Reading mutations at a nanobody interface with an EfeO-type cupredoxin-like protein

The target is a bacterial EfeO-type cupredoxin-like domain-containing protein: MRPATLWGLFFAGLLTLPAYGVEETTVQLVARDGKFFPAELIVPQGRKIRIEIRNEGKDPVEFESMELRKEKVLAPDSKSVVVIVPQQPGSYKFFDDFHPKTGQGVLVVK

The starting binder is a nanobody: QVQLVETGGGLVQPGGSLRLSCTASGFTPRKYLEYWVRQAPGKGLEWLSGIIKYDIVLSYARSVKGRFTISRDNAKNTLYLQMNSLQPDDTAVYFCVKLVRDDDKDVPFYYWGQGTQVTVSS

Predicted structure:
């Protein structure tokens, strides 16, 4: 009488990955004297981007980017926030259309 | 050409209210910001609040927040400033301003009204 050897079945565990929340990176941007400081914002790919903007000037300013589809106007001596969904690596221009000669910058996603 | 005419100034007692109006003639085809500034005697200009894209209200100056309300009637092309709880420190010439960005210009430019006097006194 041959003993029936039960082959151990590996339970293929269903790998349930947790639902990933999108991590956020926060950067600071200051508008003053018709310029942005810094003129280059560097952020990692795969993250939501929170840009905290201060207008330290006496004039209205604008954060505008056609590539990011964002437009935000800030009163003198005010703060605002622009939230951007995760982007592919690249350079994304932004500008102040009320100070077009000097108010330029770039968001660099790496 | 854009022309701006302010009305609604005058003499009012402390705690009173006034509504300023600014009617524009002409138009700007692309982008502009409309706002109120004031100049008290012997002082510089103070930016109060503005509207962009007809309906988006910008933050108020801390000195007037909660007492002043900016609004617009798009059909009448008229900008308003409702001023409540007026105090002697609100005494100033009030100007409406349109900051314009046109595609055929290198830089933005400003249209100003003539100003309207507001005096808050007993």

The target's site combines acidic residues (Glu62, Glu64 and Glu71 on strands, Asp97 in a loop) with nonpolar ones such as Pro60, Val73, Phe98 and Pro100. The nanobody meets it mainly through its binding loops, CDR1, CDR2 and CDR3. Numbering is sequential along each chain.

All structures and outcomes here come from computation, and none is measured in an experiment. Each variant adds mutations to the best binder so far, called the template, and is compared with it.

What happens when Pro108 in CDR3 changes to Ala? Predicted binding is improved, and this variant becomes the template. Proline rests against the target's Phe98 and Pro100, while alanine keeps only Phe98. Elsewhere, binder Arg101 gains target Pro100 and binder Tyr35 gains target Pro60, although binder Val107 eases away from target Lys101. Removing the rigid proline may let the interface settle better.

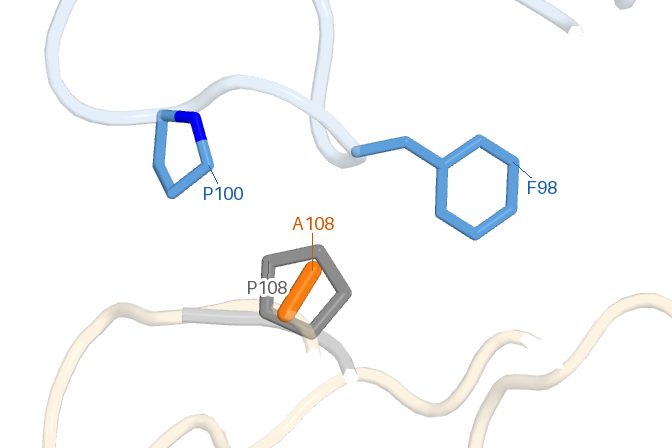
Pro108 to Ala, with the old side chain gray, the new one orange, and target Phe98 and Pro100 blue. These views use one predicted model apiece and draw its polar contacts as dashes; the text counts only contacts that most of the models share.

How does Ser59 to Ala in CDR2 fare with Leu99 to Asp and Val107 to Trp in CDR3? It is a large predicted loss. Leu99 lies against the target's Phe98, whereas Ser59 and Val107 only graze the site. A charge beside that aromatic ring could be costly, but the variant cannot be placed reliably, so the cause stays open.

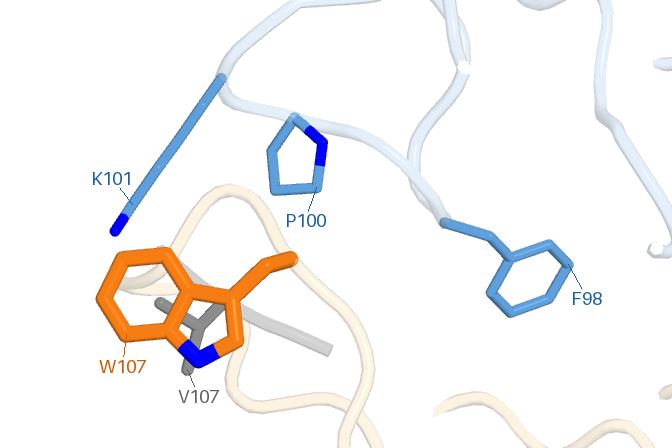
Val107 to Trp, overlaid on the template's pose, near target Phe98, Pro100 and Lys101.

What about Leu33 to Gln in CDR1 with Ala108 to Glu in CDR3? The pair is expected to hurt greatly. In the template, Leu33 meets target Pro60 and Ala108 meets target Phe98. No dependable complex emerges for the variant, though polar side chains plausibly suit these nonpolar partners poorly.

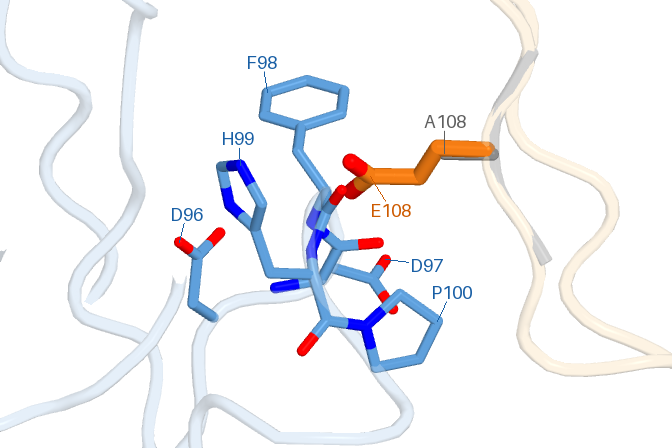
Ala108 to Glu, overlaid on the template's pose, beside the target's Asp96 to Pro100 stretch.

Does Val57 to Pro in CDR2, with Asp104 to Glu and Tyr110 to Asn in CDR3, make a difference? Predicted binding is essentially unchanged, and the template stays. Positions 57 and 104 have no lasting contact before or after. Asn110 gives up tyrosine's faint touch on target Asp59 and His99, while binder Asp106 settles against target Pro100.

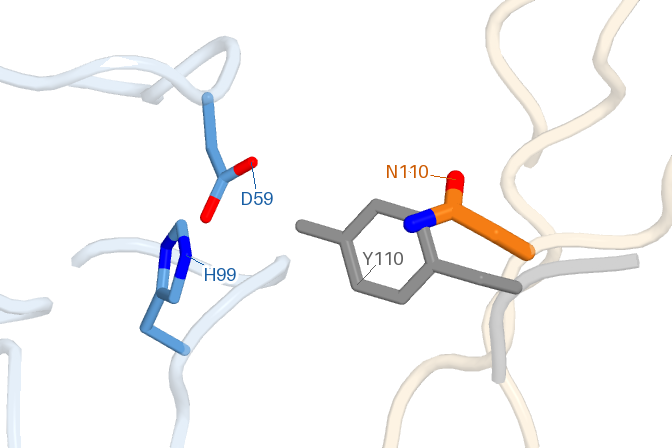
Tyr110 to Asn, with target Asp59 and His99.

What if Tyr110 to Asn comes with Arg101 to Lys, also in CDR3? Predicted binding is reduced. Lysine keeps arginine's salt bridge to target Asp97 and its packing there and on Pro100, but loses the hydrogen bond to the Asp97 backbone. Binder Tyr35 also leaves target Pro60. Since Asn110 is tolerated in the previous variant, lysine is the likelier cause: it has arginine's charge without its broad hydrogen-bonding group.

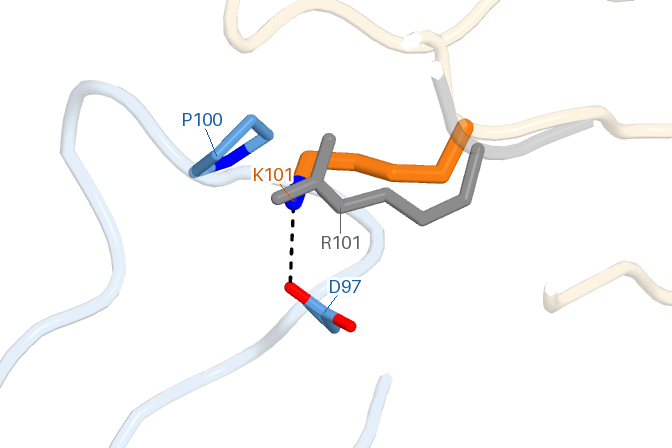
Arg101 to Lys, with target Asp97 and Pro100.

What does Tyr54 to Met in CDR2 do? It leaves predicted binding about the same and is not kept. Neither side chain holds a steady contact with the target, which probably explains the tolerance, even though binder Arg101 slips off target Pro100.

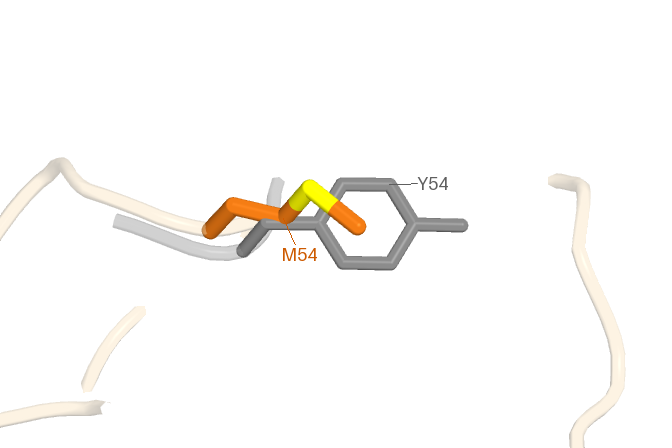
Tyr54 to Met, with no target residue near enough to draw.

How do Ser59 to Thr in CDR2 and Asp106 to Glu and Tyr110 to Trp in CDR3 work together? They are predicted to impair binding. Thr59 loses serine's light touch on target Ala75 and Ser78, Glu106 only brushes target Pro100 and Lys101, and Trp110 gains packing against target Phe98 and His99. These contacts do not explain the loss, and they show that added packing need not bring a gain.

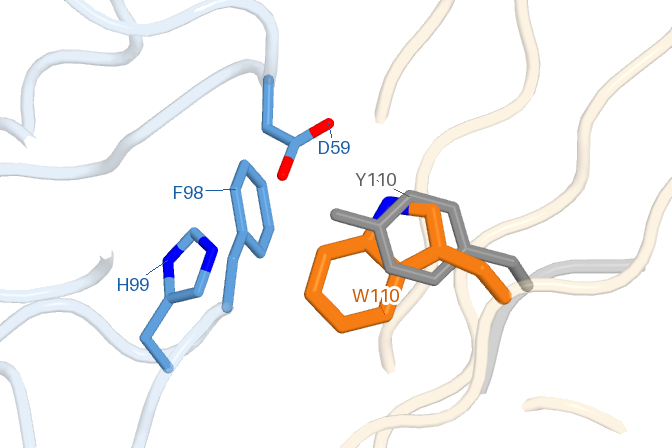
Tyr110 to Trp, with target Asp59, Phe98 and His99.

What follows from Ile52 to Asn in CDR2 with Ala108 to Val in CDR3? There is no clear predicted change, so the template stands. Asn52 loosens isoleucine's hold on target Val73, while Val108 reaches target Pro100 as well as Phe98. Binder Leu33 and Asp106 also pick up target Val73 and Pro100, respectively. Gains and losses may cancel.

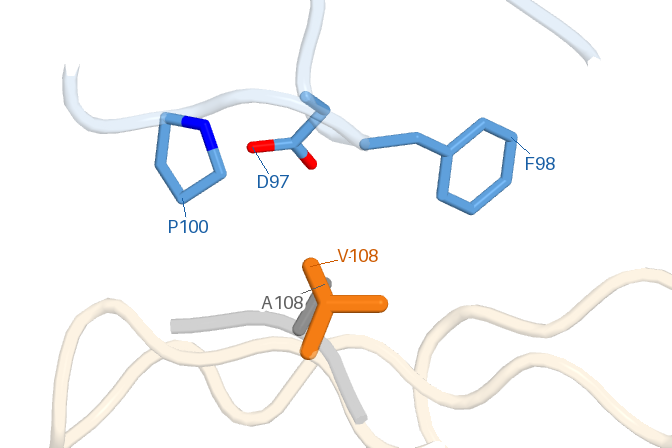
Ala108 to Val, with target Asp97, Phe98 and Pro100.

And Ile52 to Thr and Ile56 to Glu in CDR2, with Asp103 to Glu in CDR3? This variant is more likely to bind, by the model, and all three mutations enter the template. Threonine, branched like isoleucine, stays against target Val73, where binder Leu33 joins it. Glu56 forms a salt bridge to target Lys72, where isoleucine has no steady partner. Position 103 still holds a negative charge near target Asp97. The new bridge may help, but no variant isolates it.

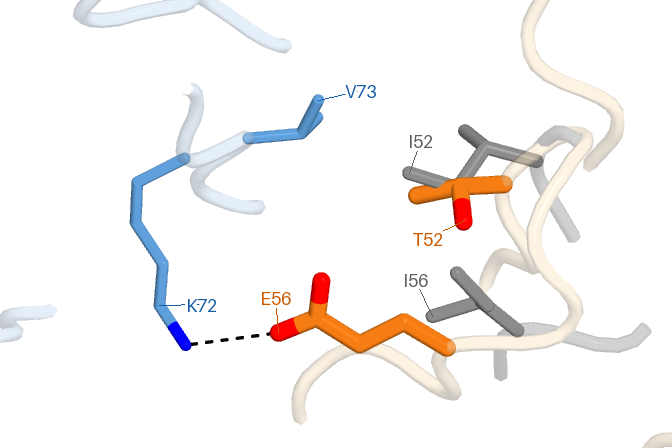
Ile52 to Thr and Ile56 to Glu, with target Lys72 and Val73.

How does Leu58 to Glu in CDR2 combine with Arg101 to Lys in CDR3? Predicted binding is sharply reduced. Leu58 covers the target's Val73 and Ala75, a nonpolar patch unlikely to welcome a charge, and lysine may again lose the bond to the target's Asp97 backbone. Both ideas are inferences, because the variant's placement is uncertain.

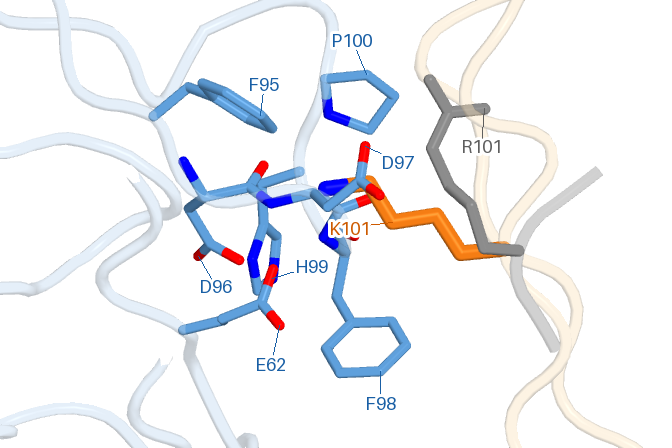
Arg101 to Lys, overlaid on the template's pose, near target Glu62, Asp97, Phe98 and Pro100.

What comes of Tyr32 to Ile in CDR1 with Arg101 to Gly in CDR3? The result is a large predicted loss. Glycine has no side chain to replace arginine's grip on target Asp97 and Pro100, and binder Lys31 loses its salt bridges to target Glu62, Glu64 and Glu71. New contacts, including Ile32 against target Phe98 and a hydrogen bond from binder Tyr54 to target Glu71, apparently cannot make up for the missing charge pairs.

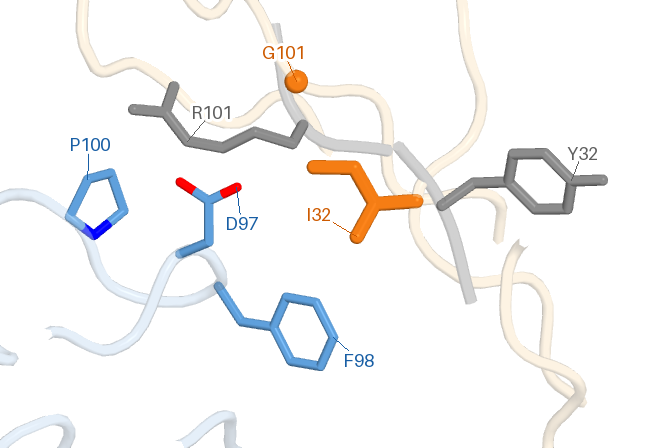
Arg101 to Gly and Tyr32 to Ile, with target Asp97, Phe98 and Pro100.

What about Tyr35 to Phe in CDR1 with Tyr110 to His in CDR3? The pair is predicted to improve binding, and both mutations are carried forward. Phe35 keeps the ring against target Pro60 without tyrosine's hydroxyl. His110 makes a hydrogen bond to target Asp59, which Tyr110 only skims. That bond is a plausible source of the gain, though either mutation could contribute.

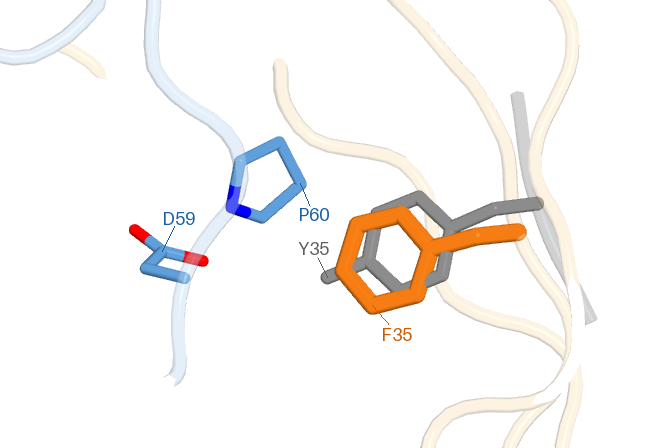
Tyr35 to Phe, with target Asp59 and Pro60.

What does Ser59 to Phe in CDR2 do on its own? It makes the nanobody far less likely to bind, by the model. Serine scarcely reaches target Ala75 and Ser78. Phenylalanine presses against target Pro60, Ala75 and Pro76, but the binder now sits differently, suggesting that the ring does not fit the earlier arrangement.

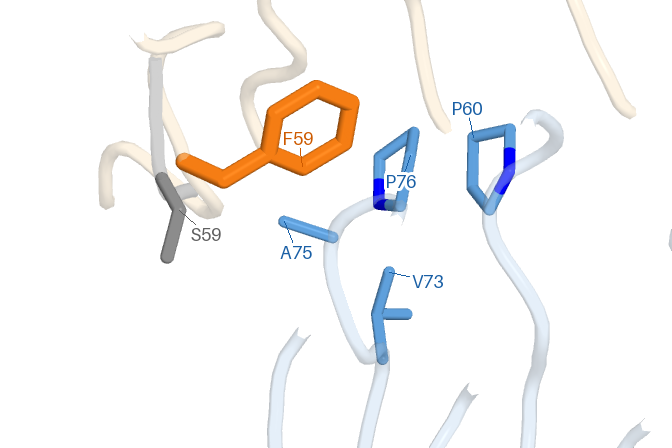
Ser59 to Phe, with the template overlaid on the new pose, near target Pro60, Val73, Ala75 and Pro76.

How do Leu33 to Tyr in CDR1 and Leu99 to Ile in CDR3 fare? They are expected to hurt badly. Both leucines lie against target Phe98, and Leu33 also meets target Pro60. The model finds no convincing arrangement for the variant. A larger ring or a shifted branch may spoil a close fit, so shape could matter as much as nonpolar character.

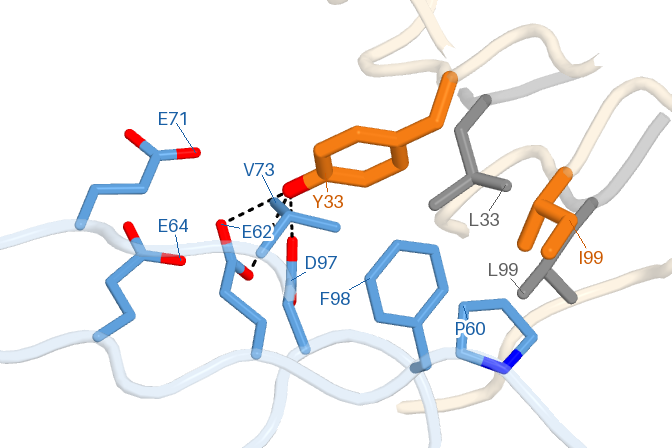
Leu33 to Tyr and Leu99 to Ile, with target residues including Pro60, Val73 and Phe98.

What if the mutations are Leu33 to Lys and Leu99 to Pro, plus Ala108 to Leu in CDR3? Predicted binding is greatly reduced. All three original side chains touch target Phe98, and the replacements bring a charge, a backbone constraint and extra bulk. Any of these could disturb the packing, and there is no trustworthy structure to tell them apart.

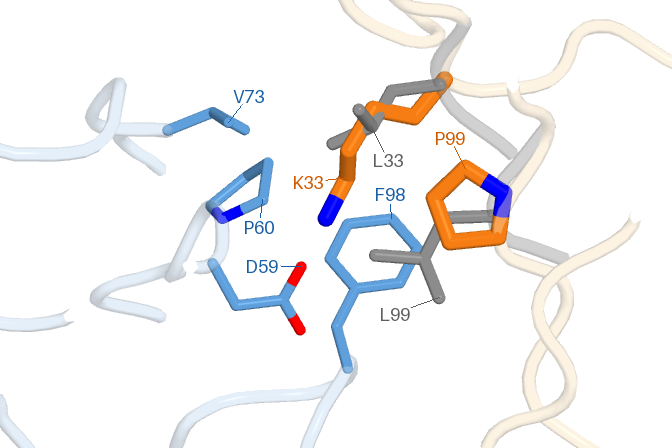
Leu33 to Lys and Leu99 to Pro, overlaid on the template's pose, near target Asp59, Pro60, Val73 and Phe98.

Where does Glu56 to Asn in CDR2 lead when paired with Arg101 to Lys in CDR3? It leads to a large predicted loss. In this template Glu56 no longer has a steady target partner, and Asn56 finds none. Lys101 keeps the salt bridge to target Asp97 but loses the backbone hydrogen bond and the packing on target Phe98. This again points to arginine, without clearing Asn56.

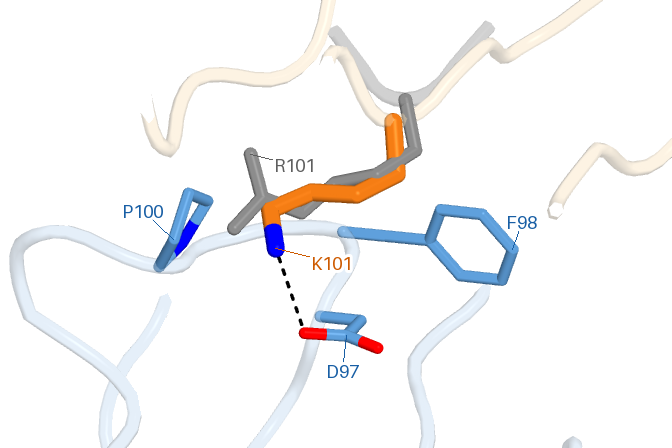
Arg101 to Lys, with target Asp97, Phe98 and Pro100.

What happens with Lys31 to His in CDR1 and Thr52 to Tyr in CDR2? They are predicted to impair binding severely. Lys31 pairs with the target's Glu62, Glu64, Glu71 and Asp97, whereas the shorter, mostly neutral histidine holds no stable contact. Tyr52 hydrogen-bonds to target Glu62 and Glu71, and binder Lys53 bridges to Glu71, but binder Phe35 and His110 lose target Pro60 and Asp59. The new contacts seem a poor substitute for a positive charge within the acidic cluster.

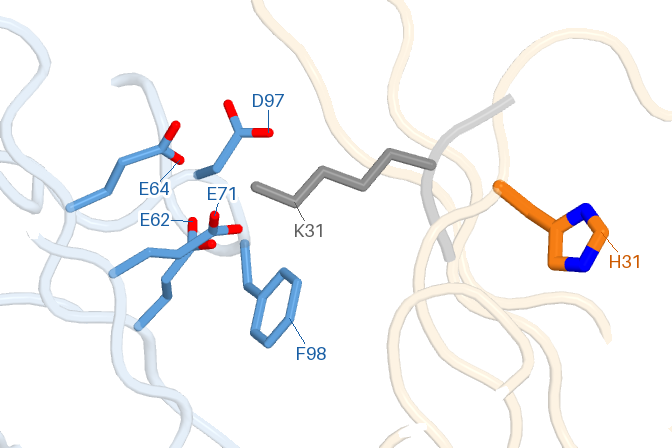
Lys31 to His, with target Glu62, Glu64, Glu71, Asp97 and Phe98.

How does Leu33 to Val in CDR1 fare with Arg101 to Phe and Ala108 to Phe in CDR3? The variant is much less likely to bind, by the model. The original residues all meet target Phe98, and Arg101 also pairs with target Asp97. With no reliable complex to inspect, the lost charge, shorter reach at 33 and crowding by new rings are only possible causes.

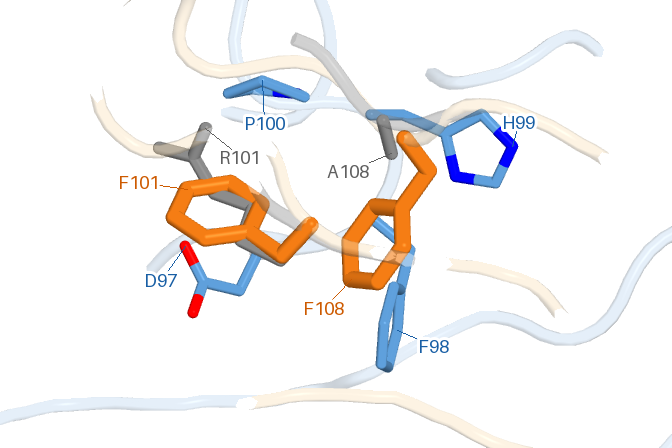
Arg101 to Phe and Ala108 to Phe, overlaid on the template's pose, near target Asp97, Phe98, His99 and Pro100.

The best design carries Tyr35 to Phe, Ile52 to Thr, Ile56 to Glu, Asp103 to Glu, Pro108 to Ala and Tyr110 to His. Its predicted binding is greatly improved over the start, and its interface is modelled with confidence.

Its sequence is: QVQLVETGGGLVQPGGSLRLSCTASGFTPRKYLEFWVRQAPGKGLEWLSGITKYDEVLSYARSVKGRFTISRDNAKNTLYLQMNSLQPDDTAVYFCVKLVRDEDKDVAFHYWGQGTQVTVSS

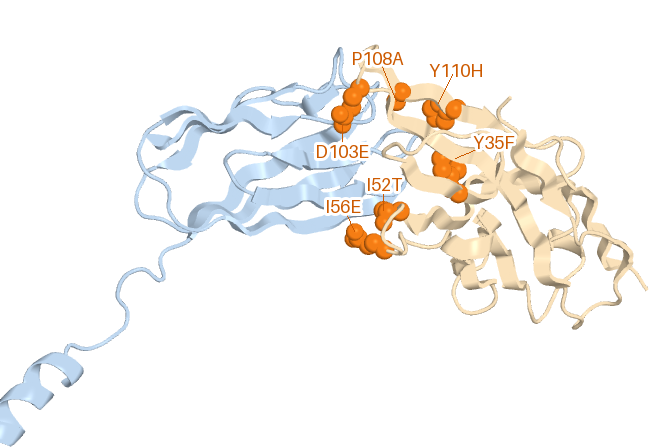
The final complex, with the target pale blue, the binder pale orange, and side chains that differ from the start as orange spheres.

For this target, the predictions favor positive charge facing the acidic residues. That means lysine at binder position 31, among target Glu62, Glu64, Glu71 and Asp97, and arginine at 101, engaging both the side chain and backbone of target Asp97. Every variant replacing either fares worse, though each also carries other mutations.

They also favor closely fitted nonpolar packing. Binder Leu33, Leu99 and Ala108 surround target Phe98, with valine apparently tolerated at 108. Binder Phe35 and the framework's Trp47 cover target Pro60, and binder Thr52 and Leu58 meet target Val73. A hydrogen-bonding histidine at 110 appears to suit target Asp59, while binder positions 54, 57 and 104 accept the changes tried.

The predictions argue against charged or polar replacements for the binder's Leu33, Leu58, Leu99 and Ala108, against reshaping the leucines at 33 and 99, and against bulk at 108, all on evidence from combined mutations. A large ring in place of binder Ser59 is disfavored even on its own.